Engineer: Artemin, a neurotrophic factor of the GDNF family, presents a site where strands and loops mix greasy side chains with charges and exposed backbone. A helical minibinder has to cover the nonpolar parts without leaving polar groups stripped of water and unpaired.

The target sequence is: RRPQRYNDSRGCRLRTLRVKVHDLGLGYNSDEIVLFKYCSGACQRSRTNYDLTLTSLLKYKVIPHGEKVSGHPCCRPTRYEPVSFMDNQNTWQTVEKLSAAECSCI

The starting binder, 76 residues long, is: GLSEAEAERRMREIAAEQKRKLREEFGGDVEEEFALLDKHLEGFLAEASPNDVEHFRERYERRARRLAAQVRRRRQ

In silico complex, binder last:
């Protein structure tokens, strides 16, 4: 196995999408198109002592079979930011924690 | 891409152009619309998108057109 972490351009990163406010699914009436930021990308398998131990305990059924445990990191927001726009009634709307601001494998 | 300062300068230029167009068409009867456009510009500048001048242009010009249509309707 490789001893060092390598840079992978397909890795977990912040992506930006132009989205109609109507498509946000939040009930706002606005003709604006905003930027929605989200996390996507592959995450390397975690190799910490925790992960190795968890794998062993699952393999040898020390942890009960029906227990729901996460064994692989997922690309997720670790921080959020608001998105603002003007609605069709000319009110400035700010939606807290709408977009991802940072992404990480967790 | 553009520096944050250059992007802001271009966004302020776009905003000034749209306000000039409104004043040319309607004269001085657009103070409320200018306030709304100012709020739009400052709201956009507060978000972390320093090099997204074209996205700003599309949003700002669309809002300016919508406000112009509203002014035309209230004058009828």
């Amino acid at each position: 196995r490789r001893p060092q972490r390598y840079n992978d351009s397909r890795g977990c990163r912040l992506r930006t999408l132009r989205v109609k406010v109507h498509d946000l699914g939040l009930g706002y009436n606005s003709d604006e198109i905003v930027l929605f930021k989200y996390c996507s990308g592959a995450c390397q398998r975690s190799r910490t002592n925790y992960d190795l131990t968890l794998t062993s305990l699952l393999k040898y059924k020390v942890i009960p079979h029906g227990e729901k445990v996460s064994g692989h990191p997922c690309c997720r927001p670790t921080r959020y930011e608001p998105v603002s726009f003007m609605d069709n009634q000319n009110t400035w709307q700010t939606v807290e924690k709408l977009s991802a601001a940072e992404c990480s494998c967790i | 891409g553009l520096s944050e300062a250059e992007a802001e300068r271009r966004m302020r230029e776009i905003a000034a152009e749209q306000k000039r167009k409104l004043r040319e068409e309607f004269g001085g009867d657009v103070e409320e619309e200018f306030a709304l456009l100012d709020k739009h510009l400052e709201g956009f500048l507060a978000e972390a998108s320093p090099n997204d001048v074209e996205h700003f242009r599309e949003r700002y010009e669309r809002r300016a057109r919508r406000l112009a249509a509203q002014v035309r309707r209230r004058r009828q």

How does it sit on artemin?

Analyst: Every structure and outcome here is a computed prediction, untested by experiment. The binder's second helix lies against artemin's Met86, Asn90 and Trp92, while its third runs past the target's stretch from Asp31 to Leu35. Each variant is compared with the parent sequence, meaning the best design up to that point.

Engineer: What happens with H40Y in the second helix, together with E47P in the following loop?

Analyst: This variant comes out ahead in the prediction and becomes the parent sequence. Like the histidine, Tyr40 hydrogen-bonds to artemin's Glu32 and rests against its Met86 and Trp92, but the larger ring also leans on Glu32. Pro47 gives up the glutamate's hydrogen bond to the target's Ser84 backbone.

Nearby, the binder's Lys39 leaves Trp92 for the backbone of artemin's Asn90, its Gly43 backbone and Phe44 ring engage Trp92, and its Arg63 loses hydrogen bonds to target backbone. A snugger fit around the tryptophan may explain the gain, though neither change can be credited alone.

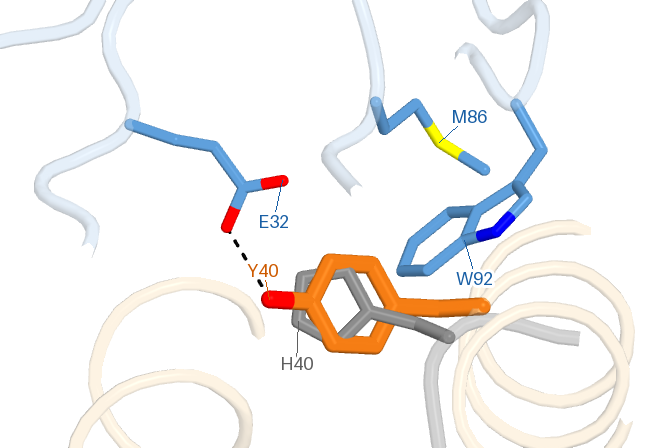
H40Y beside artemin's Glu32, Met86 and Trp92, with the old side chain gray, the new one orange and target residues blue. The close-ups each come from a single predicted structure, whose polar contacts are dashed; the discussion ignores those that don't recur across predictions.

Engineer: How about K39G in the second helix with R63N in the third?

Analyst: Predicted affinity falls steeply, and the pair is dropped. In the parent sequence, both Lys39 and Arg63 touch artemin's Met86, with the lysine bonding to its Asn90 backbone and the arginine forming a salt bridge with its Glu32. The variant cannot be placed reliably, so its contacts are unknown. Both replacements shorten the reach, and glycine tends to loosen helices, so either could contribute.

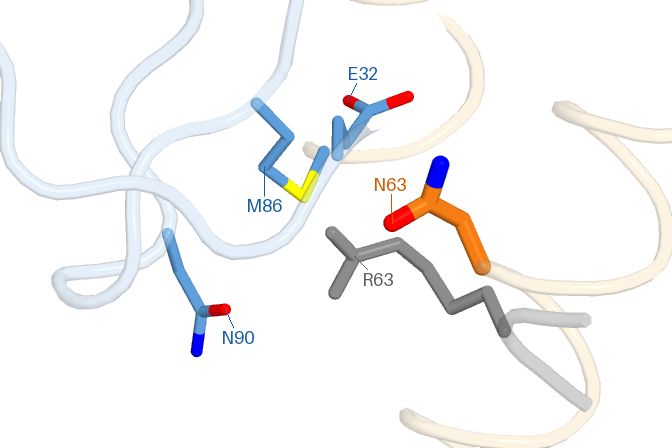
R63N, shown with artemin's Glu32, Met86 and Asn90.

Engineer: What does Y40F do?

Analyst: It is expected to hurt, so Tyr40 stays. Phenylalanine still lies against artemin's Glu32, Met86 and Trp92, but cannot hydrogen-bond to Glu32. Since only the hydroxyl differs, that bond probably adds something beyond the ring's packing.

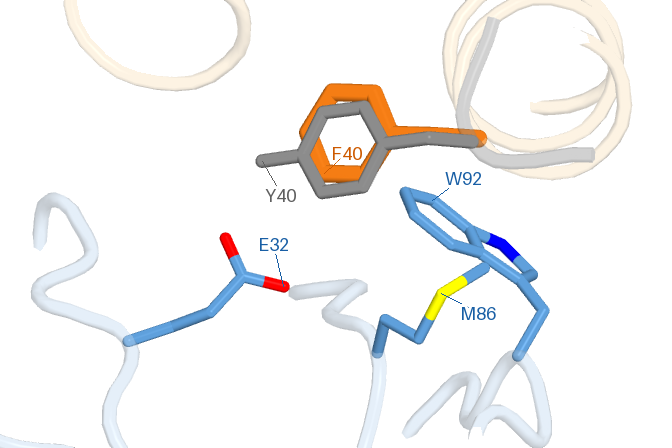
Y40F among the target's Glu32, Met86 and Trp92.

Engineer: And R63F on its own?

Analyst: That change is predicted to boost binding and is carried forward. Arg63 had a salt bridge with artemin's Glu32 and contact with its Met86; Phe63 keeps only the latter. An aromatic ring is a good partner for methionine's nonpolar, sulfur-containing side chain. The salt bridge may be dispensable because the binder's Tyr40 and Arg59 already attend to Glu32.

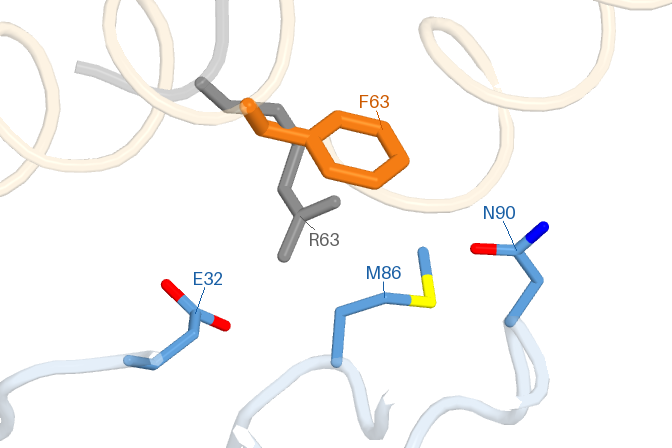
R63F near artemin's Glu32, Met86 and Asn90.

Engineer: Next door in the third helix, what comes of R62V?

Analyst: It is predicted to be neutral, and the parent sequence stands. Arg62 only grazes artemin's Ile33, and valine finds no lasting contact, so there seems to be little at stake in this setting.

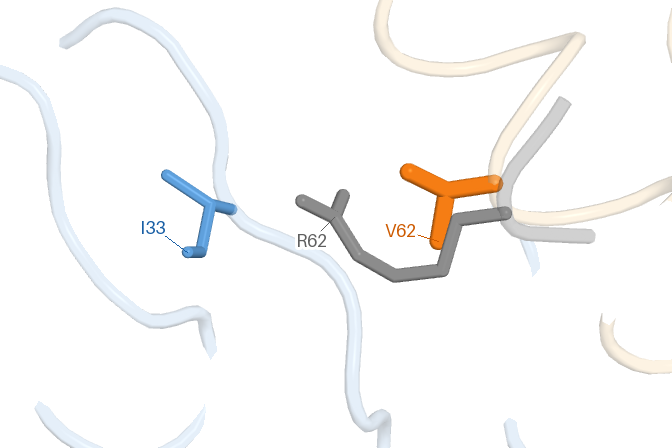
R62V alongside the target's Ile33.

Engineer: What about R59Y, a turn earlier on that helix?

Analyst: The variant comes out far behind in the prediction, and Arg59 is retained. Arginine forms a salt bridge with artemin's Glu32 and a hydrogen bond to its Ser84 backbone. Tyrosine instead bonds to the target's Arg18 and rests on its Ile33, while the binder's Lys39 picks up Trp92. These seem poor substitutes for a long, positive side chain that ties separate segments of the target together.

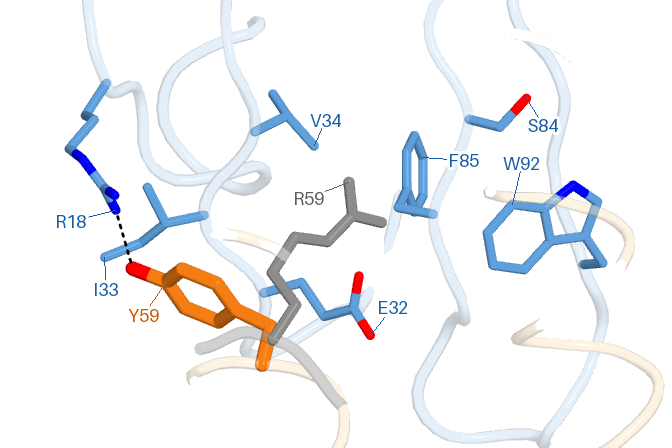
R59Y with artemin's Arg18, Glu32, Ile33 and Ser84 among the surrounding residues.

Engineer: Suppose the third helix takes H55L, R59F and R66D together.

Analyst: The combination is predicted to be deleterious and is set aside. His55 touched artemin's Val34 and Leu35, whereas leucine reaches only Leu35. Phe59 trades arginine's polar bonds for the target's Ile33, Val34 and Leu35. Asp66 loses the hydrogen bond to artemin's Asn88, and the binder's Phe44 slips off Trp92. The new greasy contact apparently fails to cover these losses, but the blame cannot be divided.

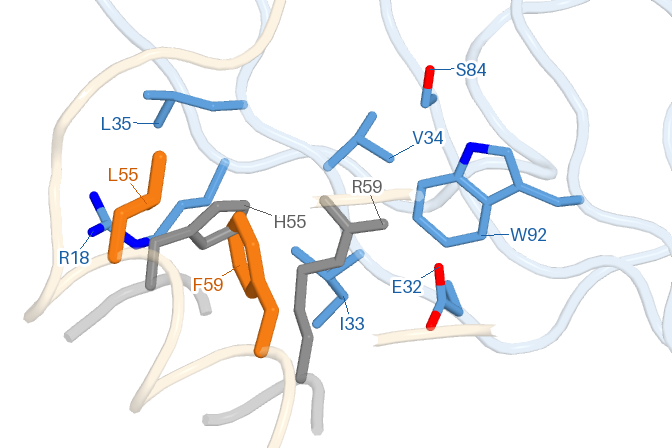
R59F and H55L, with target residues including Glu32, Ile33, Val34, Leu35 and Ser84.

Engineer: How do F44Y in the second helix and R66K in the third fare?

Analyst: Predicted affinity holds about level, so neither is adopted. Tyr44 sits against artemin's Trp92 as phenylalanine did. Lys66 preserves the hydrogen bond to the target's Asn88 and adds a salt bridge with its Asp31. Both changes are conservative, and a salt bridge may earn little where water competes for the charges.

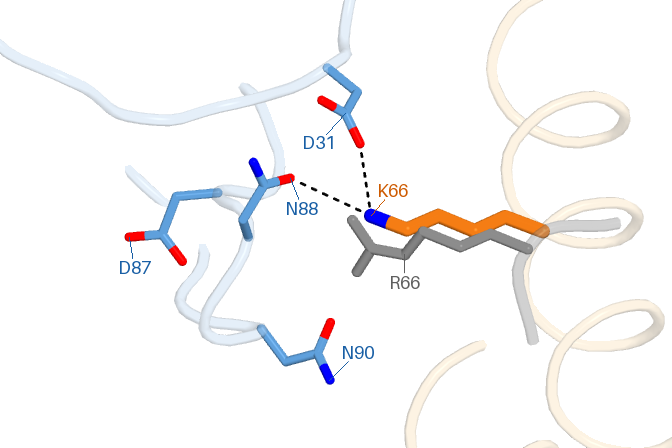
R66K beside artemin's Asp31, Asp87, Asn88 and Asn90.

Engineer: What is the result of L36Q with G43W, both in the second helix?

Analyst: They are predicted to diminish binding greatly and are discarded. Leu36 rested on artemin's Asn90, which glutamine merely brushes. Trp43 contacts the target's Trp92, but glycine's backbone hydrogen bond to it disappears. The binder's Phe44 also loses Trp92, and its Lys39 loses Met86 and Asn90. Plausibly, glycine allows a close approach that a bulky ring blocks, although L36Q may share responsibility.

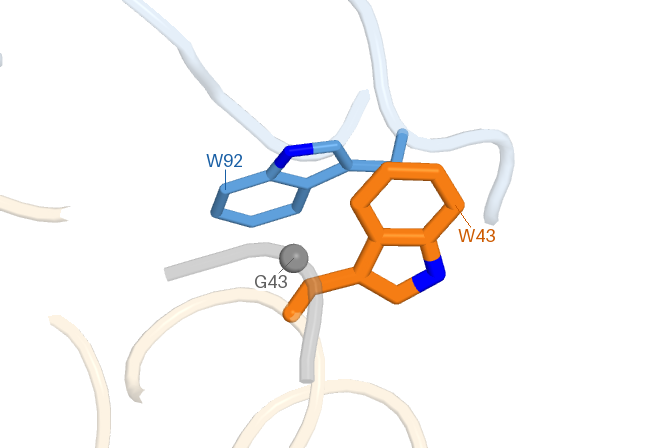
G43W next to the target's Trp92.

Engineer: And K39L and F44V in that helix, plus A48Y in the loop?

Analyst: This set comes out behind in the prediction, leaving the parent sequence in place. Leu39 lies on artemin's Trp92 instead of its Met86, and its side chain cannot replace lysine's bond to the Asn90 backbone. Val44 still reaches Trp92, while Tyr48 loses alanine's contact with the target's Pro82. The binder's His55 gains hydrogen bonds to artemin's Arg18 and Ile33 backbone, which seem insufficient compensation.

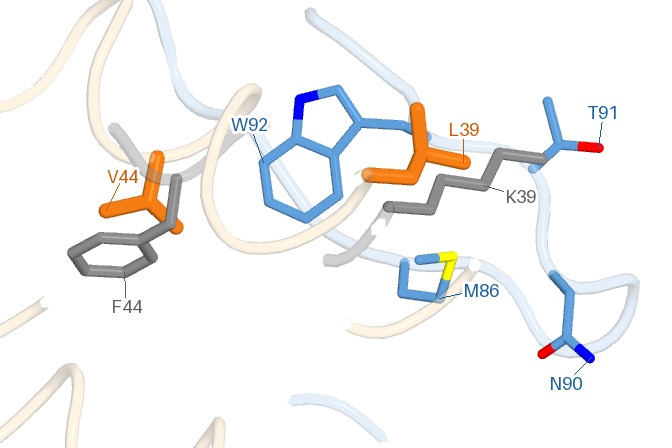
K39L and F44V with artemin's Met86, Asn90, Thr91 and Trp92.

Engineer: What follows from K39Q and Y40I?

Analyst: They are expected to hurt badly, and neither is kept. No dependable bound arrangement emerges. In the parent sequence, these neighbours together engage artemin's Glu32, Met86, Asn90 and Trp92. Isoleucine has neither tyrosine's ring nor its hydroxyl, and glutamine lacks lysine's charge, so the whole patch may be undermined.

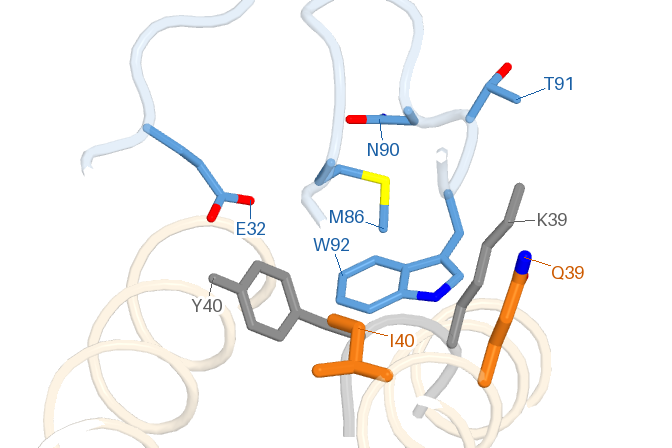
Y40I and K39Q, shown with the target's Glu32, Met86, Asn90, Thr91 and Trp92.

Engineer: How does Y40M do alongside R59A?

Analyst: Predicted affinity falls, so the parent sequence is unchanged. Met40 still covers artemin's Met86 and Trp92 but lets go of Glu32, and Ala59 is too short for arginine's bonds to Glu32 and Ser84. The binder's Lys39 also shifts from Met86 and Asn90 to Trp92. Meanwhile its Arg62 pairs with Glu32 and its Asp52 meets the target's Leu35, which may cushion the loss.

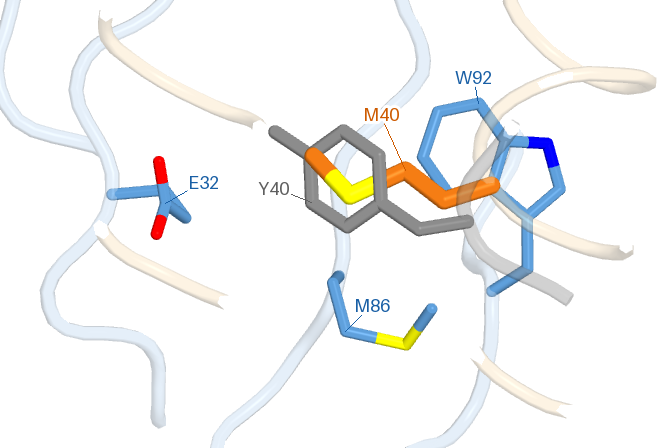
Y40M amid artemin's Glu32, Met86 and Trp92.

Engineer: What about R59H alone?

Analyst: It is predicted to be strongly deleterious and goes no further. Histidine touches artemin's Glu32 and Ile33 without the salt bridge or the Ser84 backbone bond, and the binder's His55 loses the target's Val34. New contacts from Lys39 to artemin's Trp92 and from Arg66 to its Asp87 backbone do not offset this. Being shorter and mostly uncharged, histidine probably cannot do arginine's bridging job.

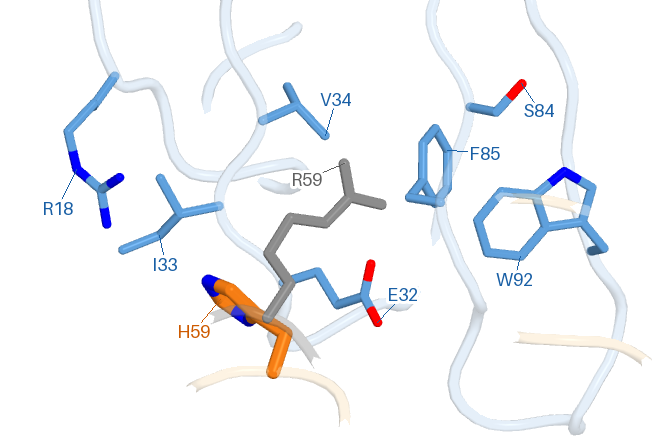
R59H with nearby target residues, including Glu32, Ile33, Val34 and Ser84.

Engineer: Where does R66N leave things?

Analyst: It comes out about even in the prediction, and Arg66 remains. Asparagine loses the hydrogen bond to artemin's Asn88 and makes no stable replacement, suggesting that this bond contributes little.

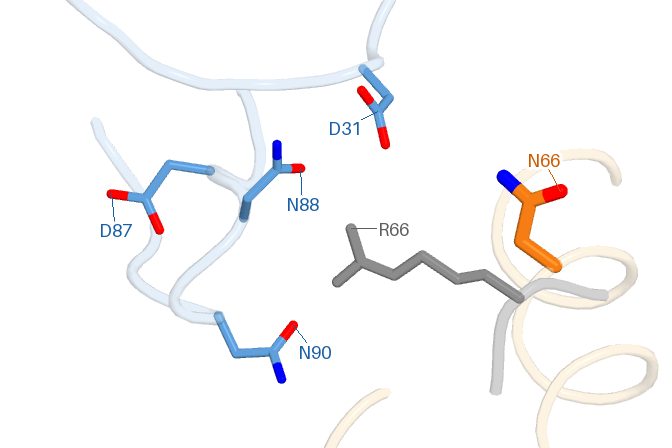
R66N near the target's Asp31, Asp87, Asn88 and Asn90.

Engineer: And H55W, early in the third helix?

Analyst: The change is expected to make little difference and is not taken up. Tryptophan keeps histidine's contact with artemin's Val34 and Leu35 and spreads onto its Arg18 and Ile33. Touching more of the target does not by itself raise predicted affinity.

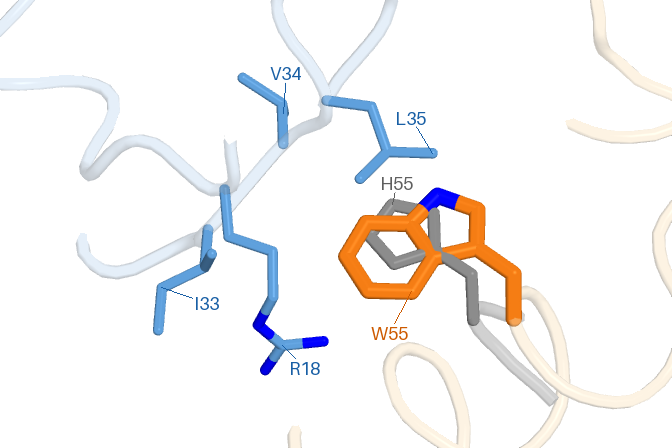
H55W against artemin's Arg18, Ile33, Val34 and Leu35.

Engineer: What do the loop changes A48P and P50A do with H55Y?

Analyst: Predicted affinity rises, and all three enter the parent sequence. Tyr55 retains contact with artemin's Val34 and Leu35 and adds a hydrogen bond to the Leu35 backbone. Pro48 rests on the target's Pro82 as alanine did, and binder position 50 has no persistent contact either way. The new bond is a plausible cause, but moving the proline could also reshape the loop, and nothing separates these effects.

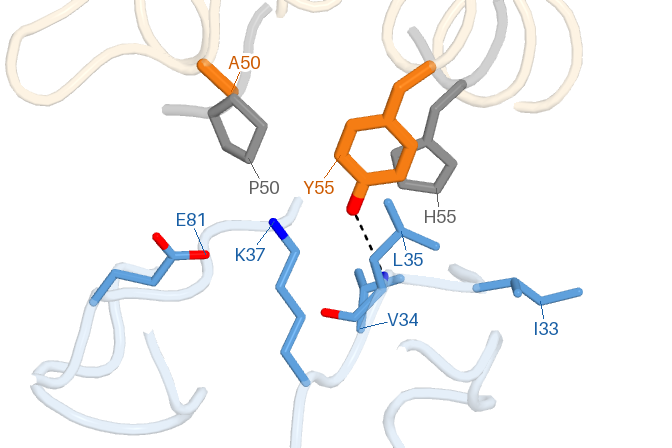
H55Y and P50A with the target's Ile33, Val34, Leu35, Lys37 and Glu81.

Engineer: What happens with L36R, K39D and R59T?

Analyst: Together they are predicted to diminish binding severely, and they are rejected. The variant has no trustworthy placement on artemin. The changes remove the leucine that met the target's Asn90, reverse the charge of the lysine that bonded to that residue's backbone, and shorten the side chain linking its Glu32 and Ser84. Any of these could contribute.

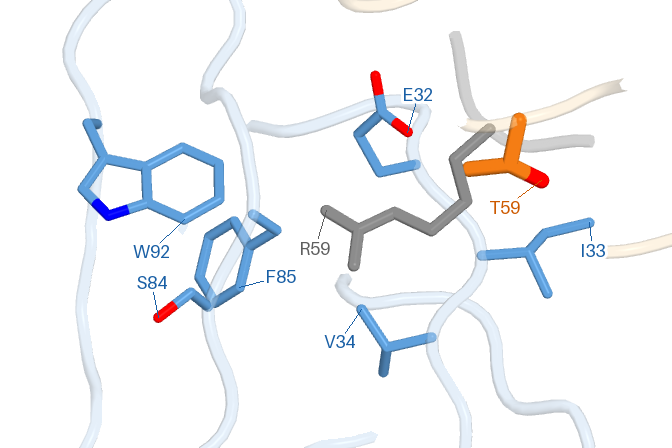
R59T, shown with artemin's Glu32, Ile33, Val34, Ser84, Phe85 and Trp92.

Engineer: Which design is best overall?

Analyst: The one carrying H40Y, E47P, A48P, P50A, H55Y and R63F. It comes out far ahead of the start in the prediction, with a confidently modelled interface.

Its sequence is: GLSEAEAERRMREIAAEQKRKLREEFGGDVEEEFALLDKYLEGFLAPPSANDVEYFRERYERFARRLAAQVRRRRQ

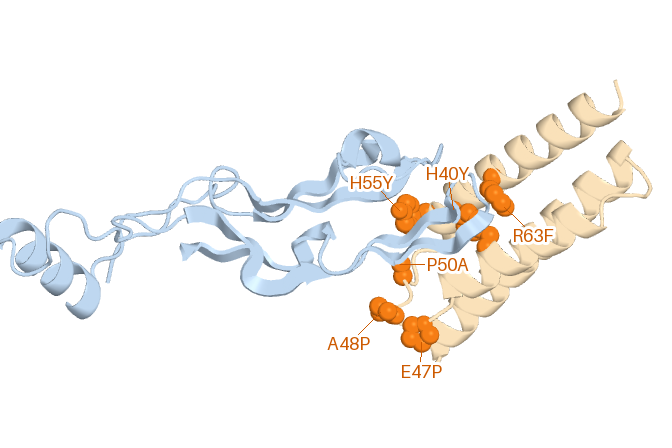
The whole final complex, with artemin pale blue, the binder pale orange and side chains that differ from the start as orange spheres.

Engineer: So what does artemin want from a binder?

Analyst: The predictions favor nonpolar cover for artemin's Met86 and Trp92, combined with well-placed partners for its Glu32 and exposed backbone. Single changes give the clearest evidence. Binder position 59 favors arginine, linking Glu32 to the Ser84 backbone. Position 40 favors tyrosine, whose ring packs while its hydroxyl bonds to Glu32. Position 63 does better with phenylalanine against Met86 than with arginine.

Combined changes lend weaker support to the binder's Leu36 and Lys39 at artemin's Asn90, Gly43 and an aromatic residue 44 at its Trp92, a compact residue 48 at its Pro82, and Tyr55 at its Leu35 backbone. Binder positions 62 and 66 look tolerant, although in the final model both arginines reach the target's Asp31, and the binder's Glu58, never varied, pairs with artemin's Arg18.

The predictions argue against replacing Arg59, removing the Tyr40 hydroxyl and, less certainly, crowding position 43 or giving up Lys39. Larger rings tend to be tolerated or favored where the key polar bonds survive, and disfavored where they displace them.